# Substitutions in an antibody Fv directed at a Saccharibacter peroxiredoxin

A lone cysteine, set in a helix near leucine and alanine side chains, distinguishes the site on the Saccharibacter peroxiredoxin considered here.

Target sequence: MSVLMYDVGITLSDCSWERHHHAFTLACSFLALNRSVLIFAGGRSVLTLSEKMEGLDGALSDDLLKARQIPSLRELRDAIISLGGAFMACETGMKMAGLSSDDLMAGIRVRGMVSFLTEVGSHPIMTL

Starting Fv: VH: QVQLKESGPGLVAPSQSLSITCTVSGFSFAIHNIHWVRQPPGKGLEWLGMMYTSGSTNYNSALKSRLSISKDNSKSQVFLKMNSLQTDDTAMYYCASSFIFLPYLMHYWGQGTSVTVSS VL: DIVMTQSPSSLAMSVGQKVTMNCKSSQSLLNSATQKNYLAWYQQKPGQSPKLLIYFASKRKSGVPDRFIGSGSGTDFTLTISSVEAEDLADYFCQQHLSSLVTFGGGTKVEIK

Modelled complex:
Amino acid sequence: MSVLMYDVGITLSDCSWERHHHAFTLACSFLALNRSVLIFAGGRSVLTLSEKMEGLDGALSDDLLKARQIPSLRELRDAIISLGGAFMACETGMKMAGLSSDDLMAGIRVRGMVSFLTEVGSHPIMTL
Amino acid sequence: QVQLKESGPGLVAPSQSLSITCTVSGFSFAIHNIHWVRQPPGKGLEWLGMMYTSGSTNYNSALKSRLSISKDNSKSQVFLKMNSLQTDDTAMYYCASSFIFLPYLMHYWGQGTSVTVSS
Amino acid sequence: DIVMTQSPSSLAMSVGQKVTMNCKSSQSLLNSATQKNYLAWYQQKPGQSPKLLIYFASKRKSGVPDRFIGSGSGTDFTLTISSVEAEDLADYFCQQHLSSLVTFGGGTKVEIK
Repeated sequence: MSVLMYDVGITLSDCSWERHHHAFTLACSFLALNRSVLIFAGGRSVLTLSEKMEGLDGALSDDLLKARQIPSLRELRDAIISLGGAFMACETGMKMAGLSSDDLMAGIRVRGMVSFLTEVGSHPIMTL
Repeated sequence: QVQLKESGPGLVAPSQSLSITCTVSGFSFAIHNIHWVRQPPGKGLEWLGMMYTSGSTNYNSALKSRLSISKDNSKSQVFLKMNSLQTDDTAMYYCASSFIFLPYLMHYWGQGTSVTVSS
Repeated sequence: DIVMTQSPSSLAMSVGQKVTMNCKSSQSLLNSATQKNYLAWYQQKPGQSPKLLIYFASKRKSGVPDRFIGSGSGTDFTLTISSVEAEDLADYFCQQHLSSLVTFGGGTKVEIK
């Protein structure tokens, strides 16, 4: 059985809230153009795939987000899933962040970079 | 989880105004537009209009003189007002949301609220 | 306004049979920039609100069974249920999502014998 290949791969490797906000907006935009997207959360980026989504650098408060009508990172993550995007958590990143699979939201695969590359194939990959 | 729920008057006399509230939960108005759609008994769907996240509105050309849509971000509510009701305005009224990334695709729908226009 | 026309208005099929319904638009739904056809299909079961099934003419919404197949381009579109099930009893509506003046087709009622 051939592996389904995503049209675009996005990799991230830190826990910057603002970088993820931009990257998740980009992923939503690809999906809105009917381009399939796989996001590989490397390093402490895996924190964005946890249920708690805590420990991100530079996160804006919920009050500020509401006041300025800025979507939360959780809202963008949920939108990606709703539009058919996929996430993959880095095995090494889980260790670096001190997370176990139980900390992740349901359905997230914990894999290595080779799995990510295999599922994107020769299609574009963006490192953010 | 995303939910939309309409609430309205149920029964309205002819020539009066209709006011329906759509209460949303599980998302903010930051990435969701709100649409209003109605369905007369046994008939098809008729789009009434929408509100973009900016607050700008767009209305069905045939009905725009009778419609207004407004929102209250603090209460997570969007309001539909329709003036000069007649019996053929009897319908199920739905609110639905679209992502700003695909603004005319109604991804989530409320359960609807029934409005009967009768003496 | 883009006029959407559906056919047939109703049909009845036995469980396991193939269901085909058509939708025509008065203008092409192809967006020249994205090269995608902006046609959606909604399912409305009795007593329920509409649910999105398909968009971009052929892309199933997450969770929609593989038996629902959207096809077509330009002005002519088809929804196929490859092997209909009892739970597929519903009205089906097409809708163009290209123009800011949203329009729906008149619907196709699918009954299961």

All structures and outcomes described are computed rather than measured, and real binding may differ. Residues are numbered sequentially along each chain. Each trial is compared with the parent sequence, the best design up to that point.

## Light-chain F56W

The F56W mutant should bind the target less avidly than the parent sequence. Light-chain Phe56, in CDR-L2, rests against target Asn34, whereas the tryptophan variant cannot be placed reliably. There may be too little room beside this target loop for a larger ring. Phenylalanine is retained.

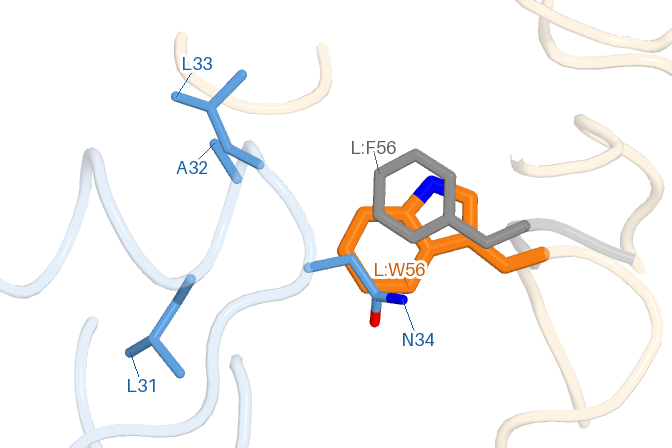
Light-chain F56W beside target Leu31 to Asn34, with the old side chain gray, the new one orange and the target residues blue. The close-ups each come from a single predicted structure, whose polar contacts are dashed; the description keeps to bonds found in a majority of the models.

## Heavy-chain F99L

Under F99L, the interface is predicted to become neither appreciably stronger nor weaker. Heavy-chain Phe99, in CDR-H3, covers target Ala79, Ser82 and Leu83. Leucine keeps the hydrophobic partners but loses Ser82, while heavy-chain Phe101 gains contact with target Leu83. A ring thus seems dispensable for covering this patch, but the substitution is not adopted.

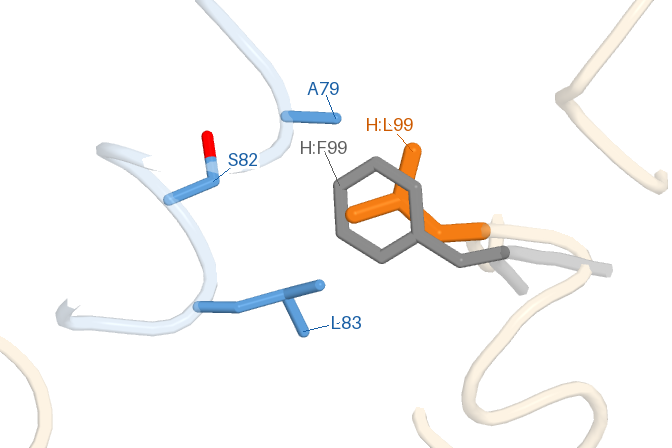
Heavy-chain F99L with target Ala79, Ser82 and Leu83.

## Heavy-chain F29L and F99Y

In the F29L/F99Y variant, predicted recognition of the target is better. Heavy-chain Tyr99 preserves the packing of phenylalanine and adds a hydrogen bond to target Ser82. In CDR-H1, Leu29 grazes target Gln69, where Phe29 has no persistent contact. Heavy-chain Ala30 and Asn73 also come against Gln69, and heavy-chain Ile31 against target Leu76.

Tyrosine plausibly suits a hydrophobic patch bordered by a serine, although neither substitution can be credited alone. Both are carried forward.

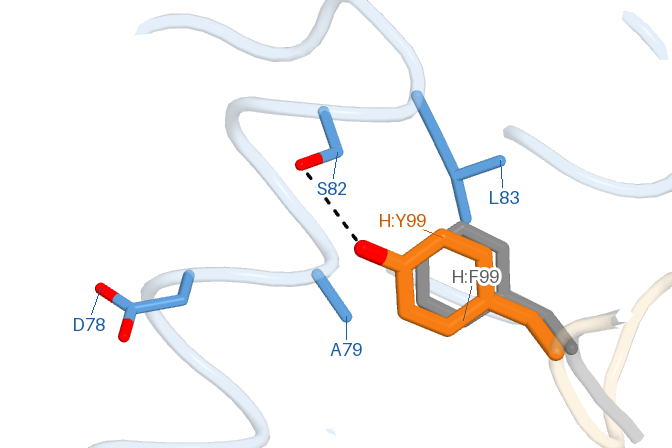
Heavy-chain F99Y with target Asp78, Ala79, Ser82 and Leu83.

## Heavy-chain L29Q and light-chain F56Y

For L29Q with F56Y, the model indicates impaired binding. Light-chain Tyr56 still lies against target Asn34 and adds a hydrogen bond to the backbone of target Ala32, while light-chain Tyr55 gains one to the backbone of target Leu83. Heavy-chain residues 29 and 73 both lose touch with target Gln69. The new hydrogen bonds may not repay the cost of fitting a hydroxyl, but this trial alone cannot separate the substitutions. Neither is kept.

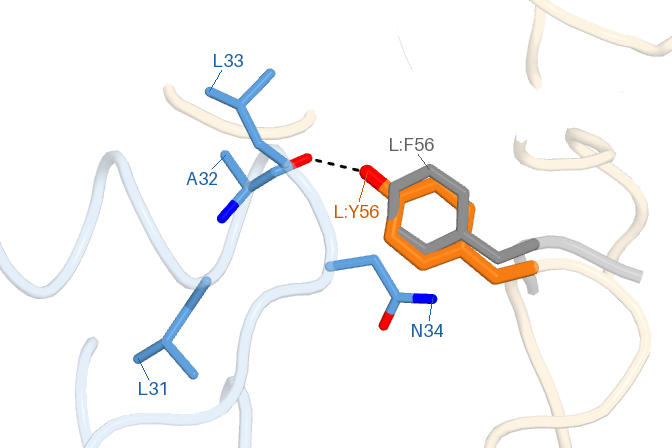
Light-chain F56Y with target Leu31 to Asn34.

## Heavy-chain F101S

F101S is expected to leave the Fv far less able to bind the target. In the parent sequence, heavy-chain Phe101 of CDR-H3 bridges the helical target residues Cys28 and Leu76; with serine, no dependable binding geometry emerges. A small polar side chain presumably cannot fill this hydrophobic space. Phenylalanine stays.

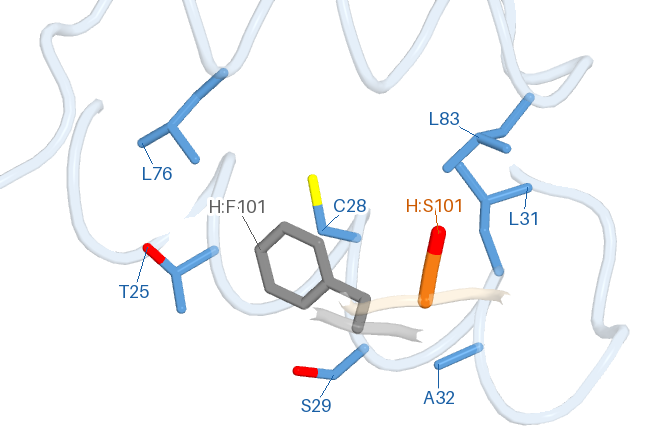
Heavy-chain F101S among target residues including Cys28, Ala32, Leu76 and Leu83.

## Light-chain F56A

In the F56A variant, modelled recognition is about equal to that of the parent sequence. Alanine only brushes target Asn34, and light-chain Tyr55 gains a hydrogen bond to the backbone of target Leu83. Either the ring's packing on Asn34 contributes little or the new bond offsets its loss. The parent sequence is unchanged.

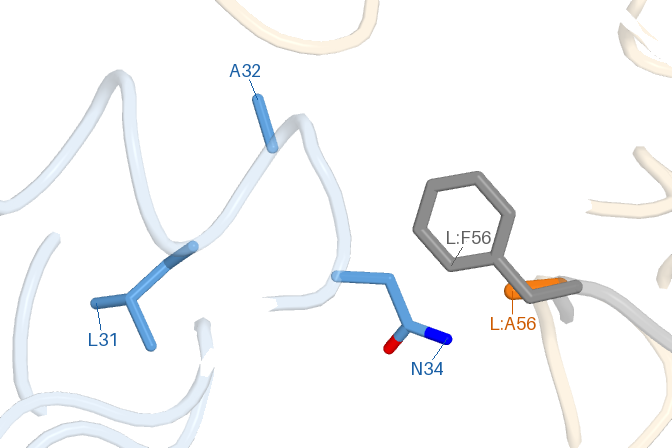
Light-chain F56A with target Leu31, Ala32 and Asn34.

## Heavy-chain F27E, A30Y and L102Y

The F27E/A30Y/L102Y mutant is predicted to bind far less avidly than the parent sequence. Before substitution, heavy-chain Phe27 skims target Glu75, heavy-chain Ala30 fits against target Gln69, Ile70 and Pro71, and heavy-chain Leu102 meets target Ala32. The variant has no reliable placement. Glutamate could be repelled by Glu75, and either tyrosine could crowd its site, but the cause is unresolved. All three are discarded.

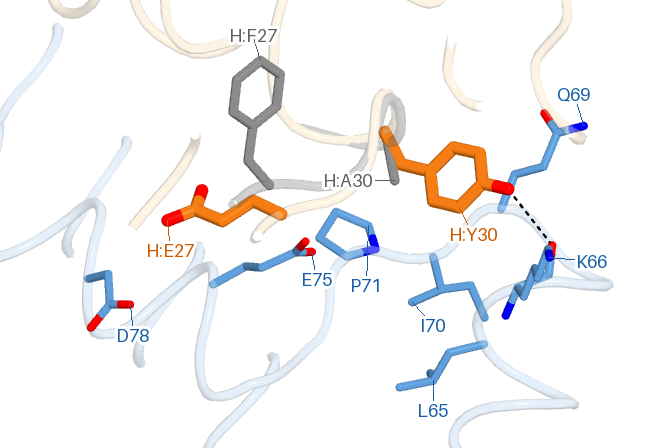
Heavy-chain A30Y and F27E with target residues including Gln69, Ile70, Pro71, Glu75 and Asp78.

## Heavy-chain F101I and light-chain F56H

Under F101I with F56H, the interface is expected to become much weaker. The parent's heavy-chain Phe101 contacts target Cys28 and Leu76, and its light-chain Phe56 contacts target Asn34, but the variant's arrangement is uncertain. Since position 56 tolerates alanine and position 101 does not tolerate serine, the shorter, branched isoleucine is a reasonable suspect, though histidine may also contribute. Neither is adopted.

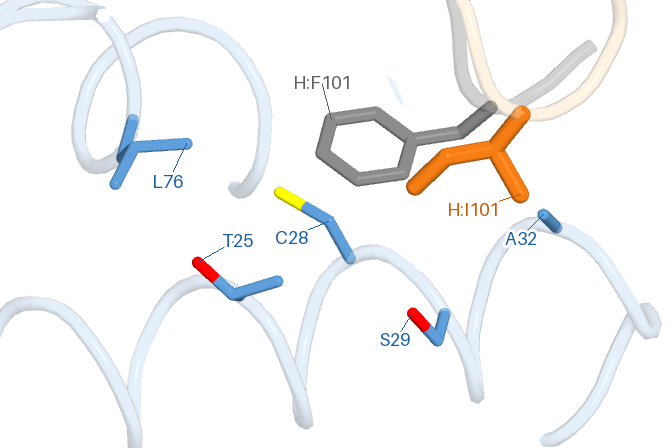
Heavy-chain F101I, superimposed on the earlier design's pose, with target Thr25, Cys28, Ser29, Ala32 and Leu76.

## Heavy-chain F27S, S28A and Y108R

In the F27S/S28A/Y108R variant, computed recognition is far poorer. In the parent sequence, heavy-chain Ser28 hydrogen-bonds to target Glu75 through both backbone and side chain, neighbouring Phe27 lightly touches that glutamate, and Tyr108 of CDR-H3 hydrogen-bonds to target Ser82. The variant yields no trustworthy complex. Loss of the hydroxyls at positions 28 and 108 is one possible explanation, and the set is rejected.

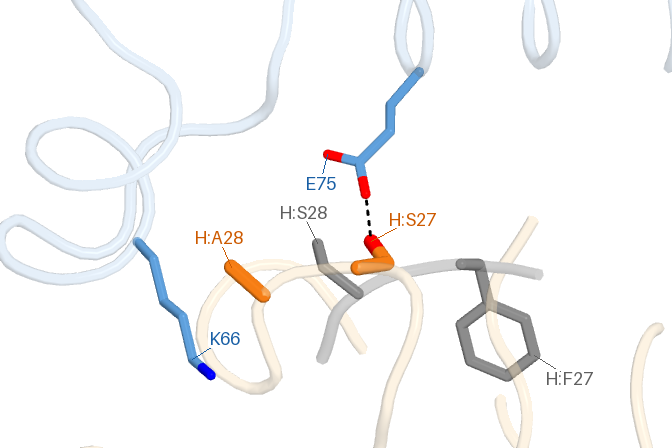
Heavy-chain S28A and F27S with target Lys66 and Glu75.

## Heavy-chain L29Q

For L29Q alone, the model indicates essentially unaltered binding. The faint contact of heavy-chain Leu29 with target Gln69 disappears, as do the packing and hydrogen bonding of heavy-chain Asn73 with that residue. These contacts appear expendable, which implicates light-chain F56Y, alone or in combination, in the earlier paired decline. Leucine remains.

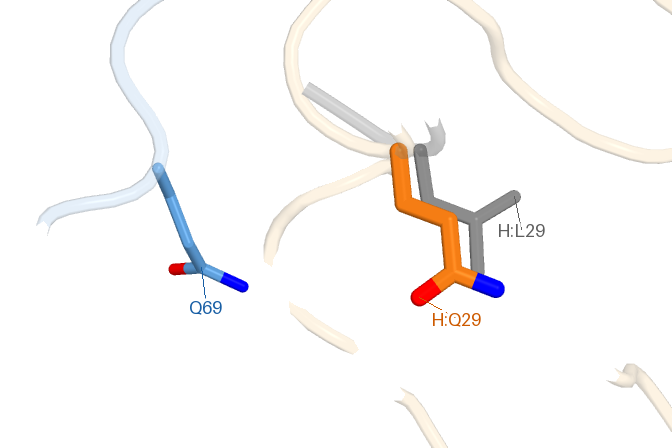
Heavy-chain L29Q with target Gln69.

## Heavy-chain S28R

S28R is predicted to leave the Fv much less able to bind the target. Arginine replaces serine's hydrogen bonds to target Glu75 with packing and a salt bridge, and also pairs with target Asp62. Heavy-chain His107 gains a hydrogen bond to the backbone of target Ser82. However, heavy-chain Ala30 and Asn73 leave target Gln69, and heavy-chain Ile31 leaves target Leu76. The long side chain probably unseats CDR-H1, at a cost that charge pairing does not recover. It is not kept.

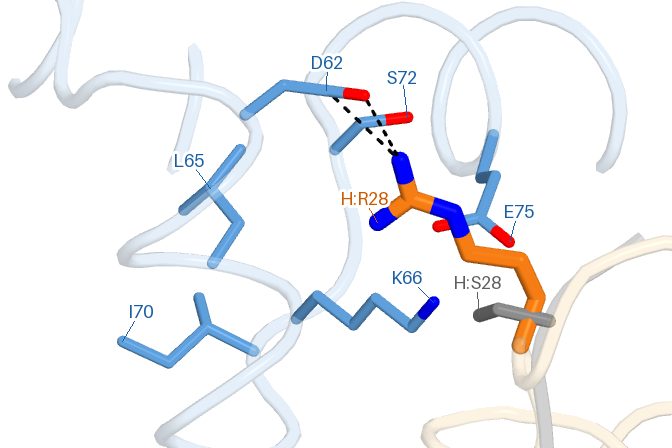
Heavy-chain S28R with target residues including Asp62, Lys66 and Glu75.

## Heavy-chain S28T and M106I, and light-chain T34P

In the S28T/M106I/T34P variant, predicted recognition is improved over the parent sequence. Heavy-chain Thr28 retains serine's hydrogen bonds to target Glu75 and adds packing against it. Light-chain Pro34, in CDR-L1, contacts target Leu33 as threonine does, and heavy-chain residue 106 makes no lasting target contact in either form. Elsewhere, heavy-chain His107 settles against target Ser82, and light-chain Tyr55 hydrogen-bonds to the backbone of target Leu83.

The added methyl at position 28, a stiffer CDR-L1 or a reshaped CDR-H3 could each contribute. All three substitutions are carried forward.

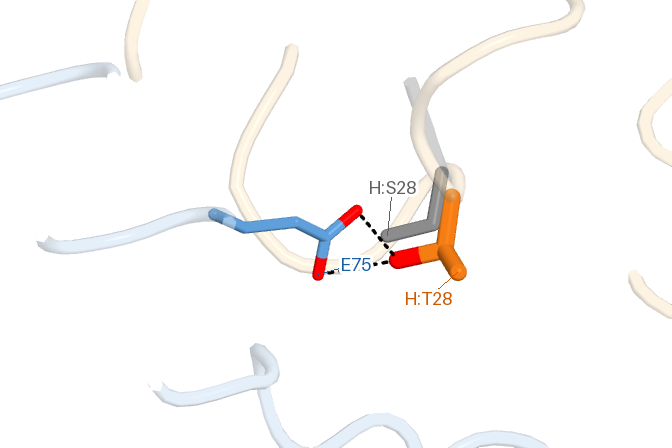
Heavy-chain S28T with target Glu75.

## Light-chain K36Q

The K36Q mutant is expected to bind far more avidly than the parent sequence. Light-chain Lys36, in CDR-L1, merely rests on target Asn34, whereas glutamine both packs and hydrogen-bonds there. A neutral amide, able to donate and accept hydrogen bonds, probably complements asparagine while avoiding the cost of burying a charge. The substitution joins the parent sequence.

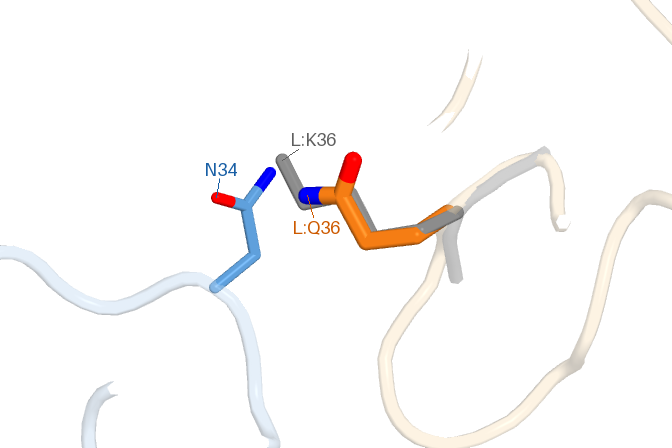
Light-chain K36Q with target Asn34.

## Heavy-chain F27H

Under F27H, the modelled interface becomes stronger. Heavy-chain Phe27 scarcely reaches target Glu75, but histidine lies against both Glu75 and Asp78 and hydrogen-bonds to the latter. Heavy-chain Thr28 shifts its packing to target Lys66 while keeping its hydrogen bonds to Glu75. A polar ring appears to suit this acidic helix face, and the substitution is kept.

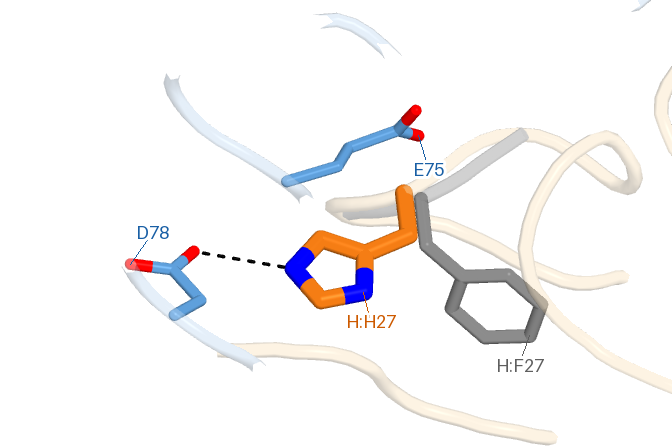
Heavy-chain F27H with target Glu75 and Asp78.

## The resulting Fv and the preferences of the site

The best design carries heavy-chain F27H, S28T, F29L, F99Y and M106I with light-chain T34P and K36Q. Its interface is modelled with confidence, and its predicted binding far exceeds that of the starting Fv.

Final sequence: VH: QVQLKESGPGLVAPSQSLSITCTVSGHTLAIHNIHWVRQPPGKGLEWLGMMYTSGSTNYNSALKSRLSISKDNSKSQVFLKMNSLQTDDTAMYYCASSYIFLPYLIHYWGQGTSVTVSS VL: DIVMTQSPSSLAMSVGQKVTMNCKSSQSLLNSAPQQNYLAWYQQKPGQSPKLLIYFASKRKSGVPDRFIGSGSGTDFTLTISSVEAEDLADYFCQQHLSSLVTFGGGTKVEIK

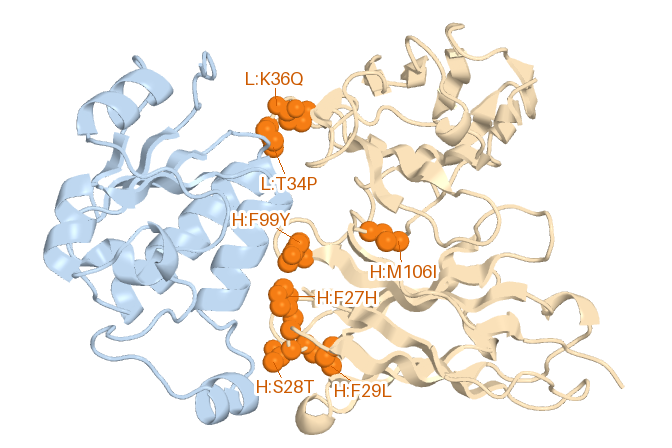
The final complex, with the target pale blue, the Fv pale orange and side chains that differ from the start as orange spheres.

The predictions favor a hydrophobic CDR-H3 centre flanked by well-fitted polar groups. On the heavy chain, this means phenylalanine at 101 against target Cys28 and Leu76, leucine at 102 beside target Ala32, and a substantial side chain at 99 over target Ala79 and Leu83, with tyrosines at 99 and 108 bonding to target Ser82. The target's acidic Glu75 and Asp78 are best met by histidine at heavy-chain 27 and a small hydroxyl residue at 28, and its Asn34 by glutamine at light-chain 36.

The predictions disfavor serine at heavy-chain 101, arginine at heavy-chain 28 and side chains larger than phenylalanine at light-chain 56. An acid at heavy-chain 27, added bulk at 30 or 102, isoleucine at 101 and arginine at 108 are also suspect, though tested only in combination. New hydrogen bonds and salt bridges seem to help only where the side chain also fits.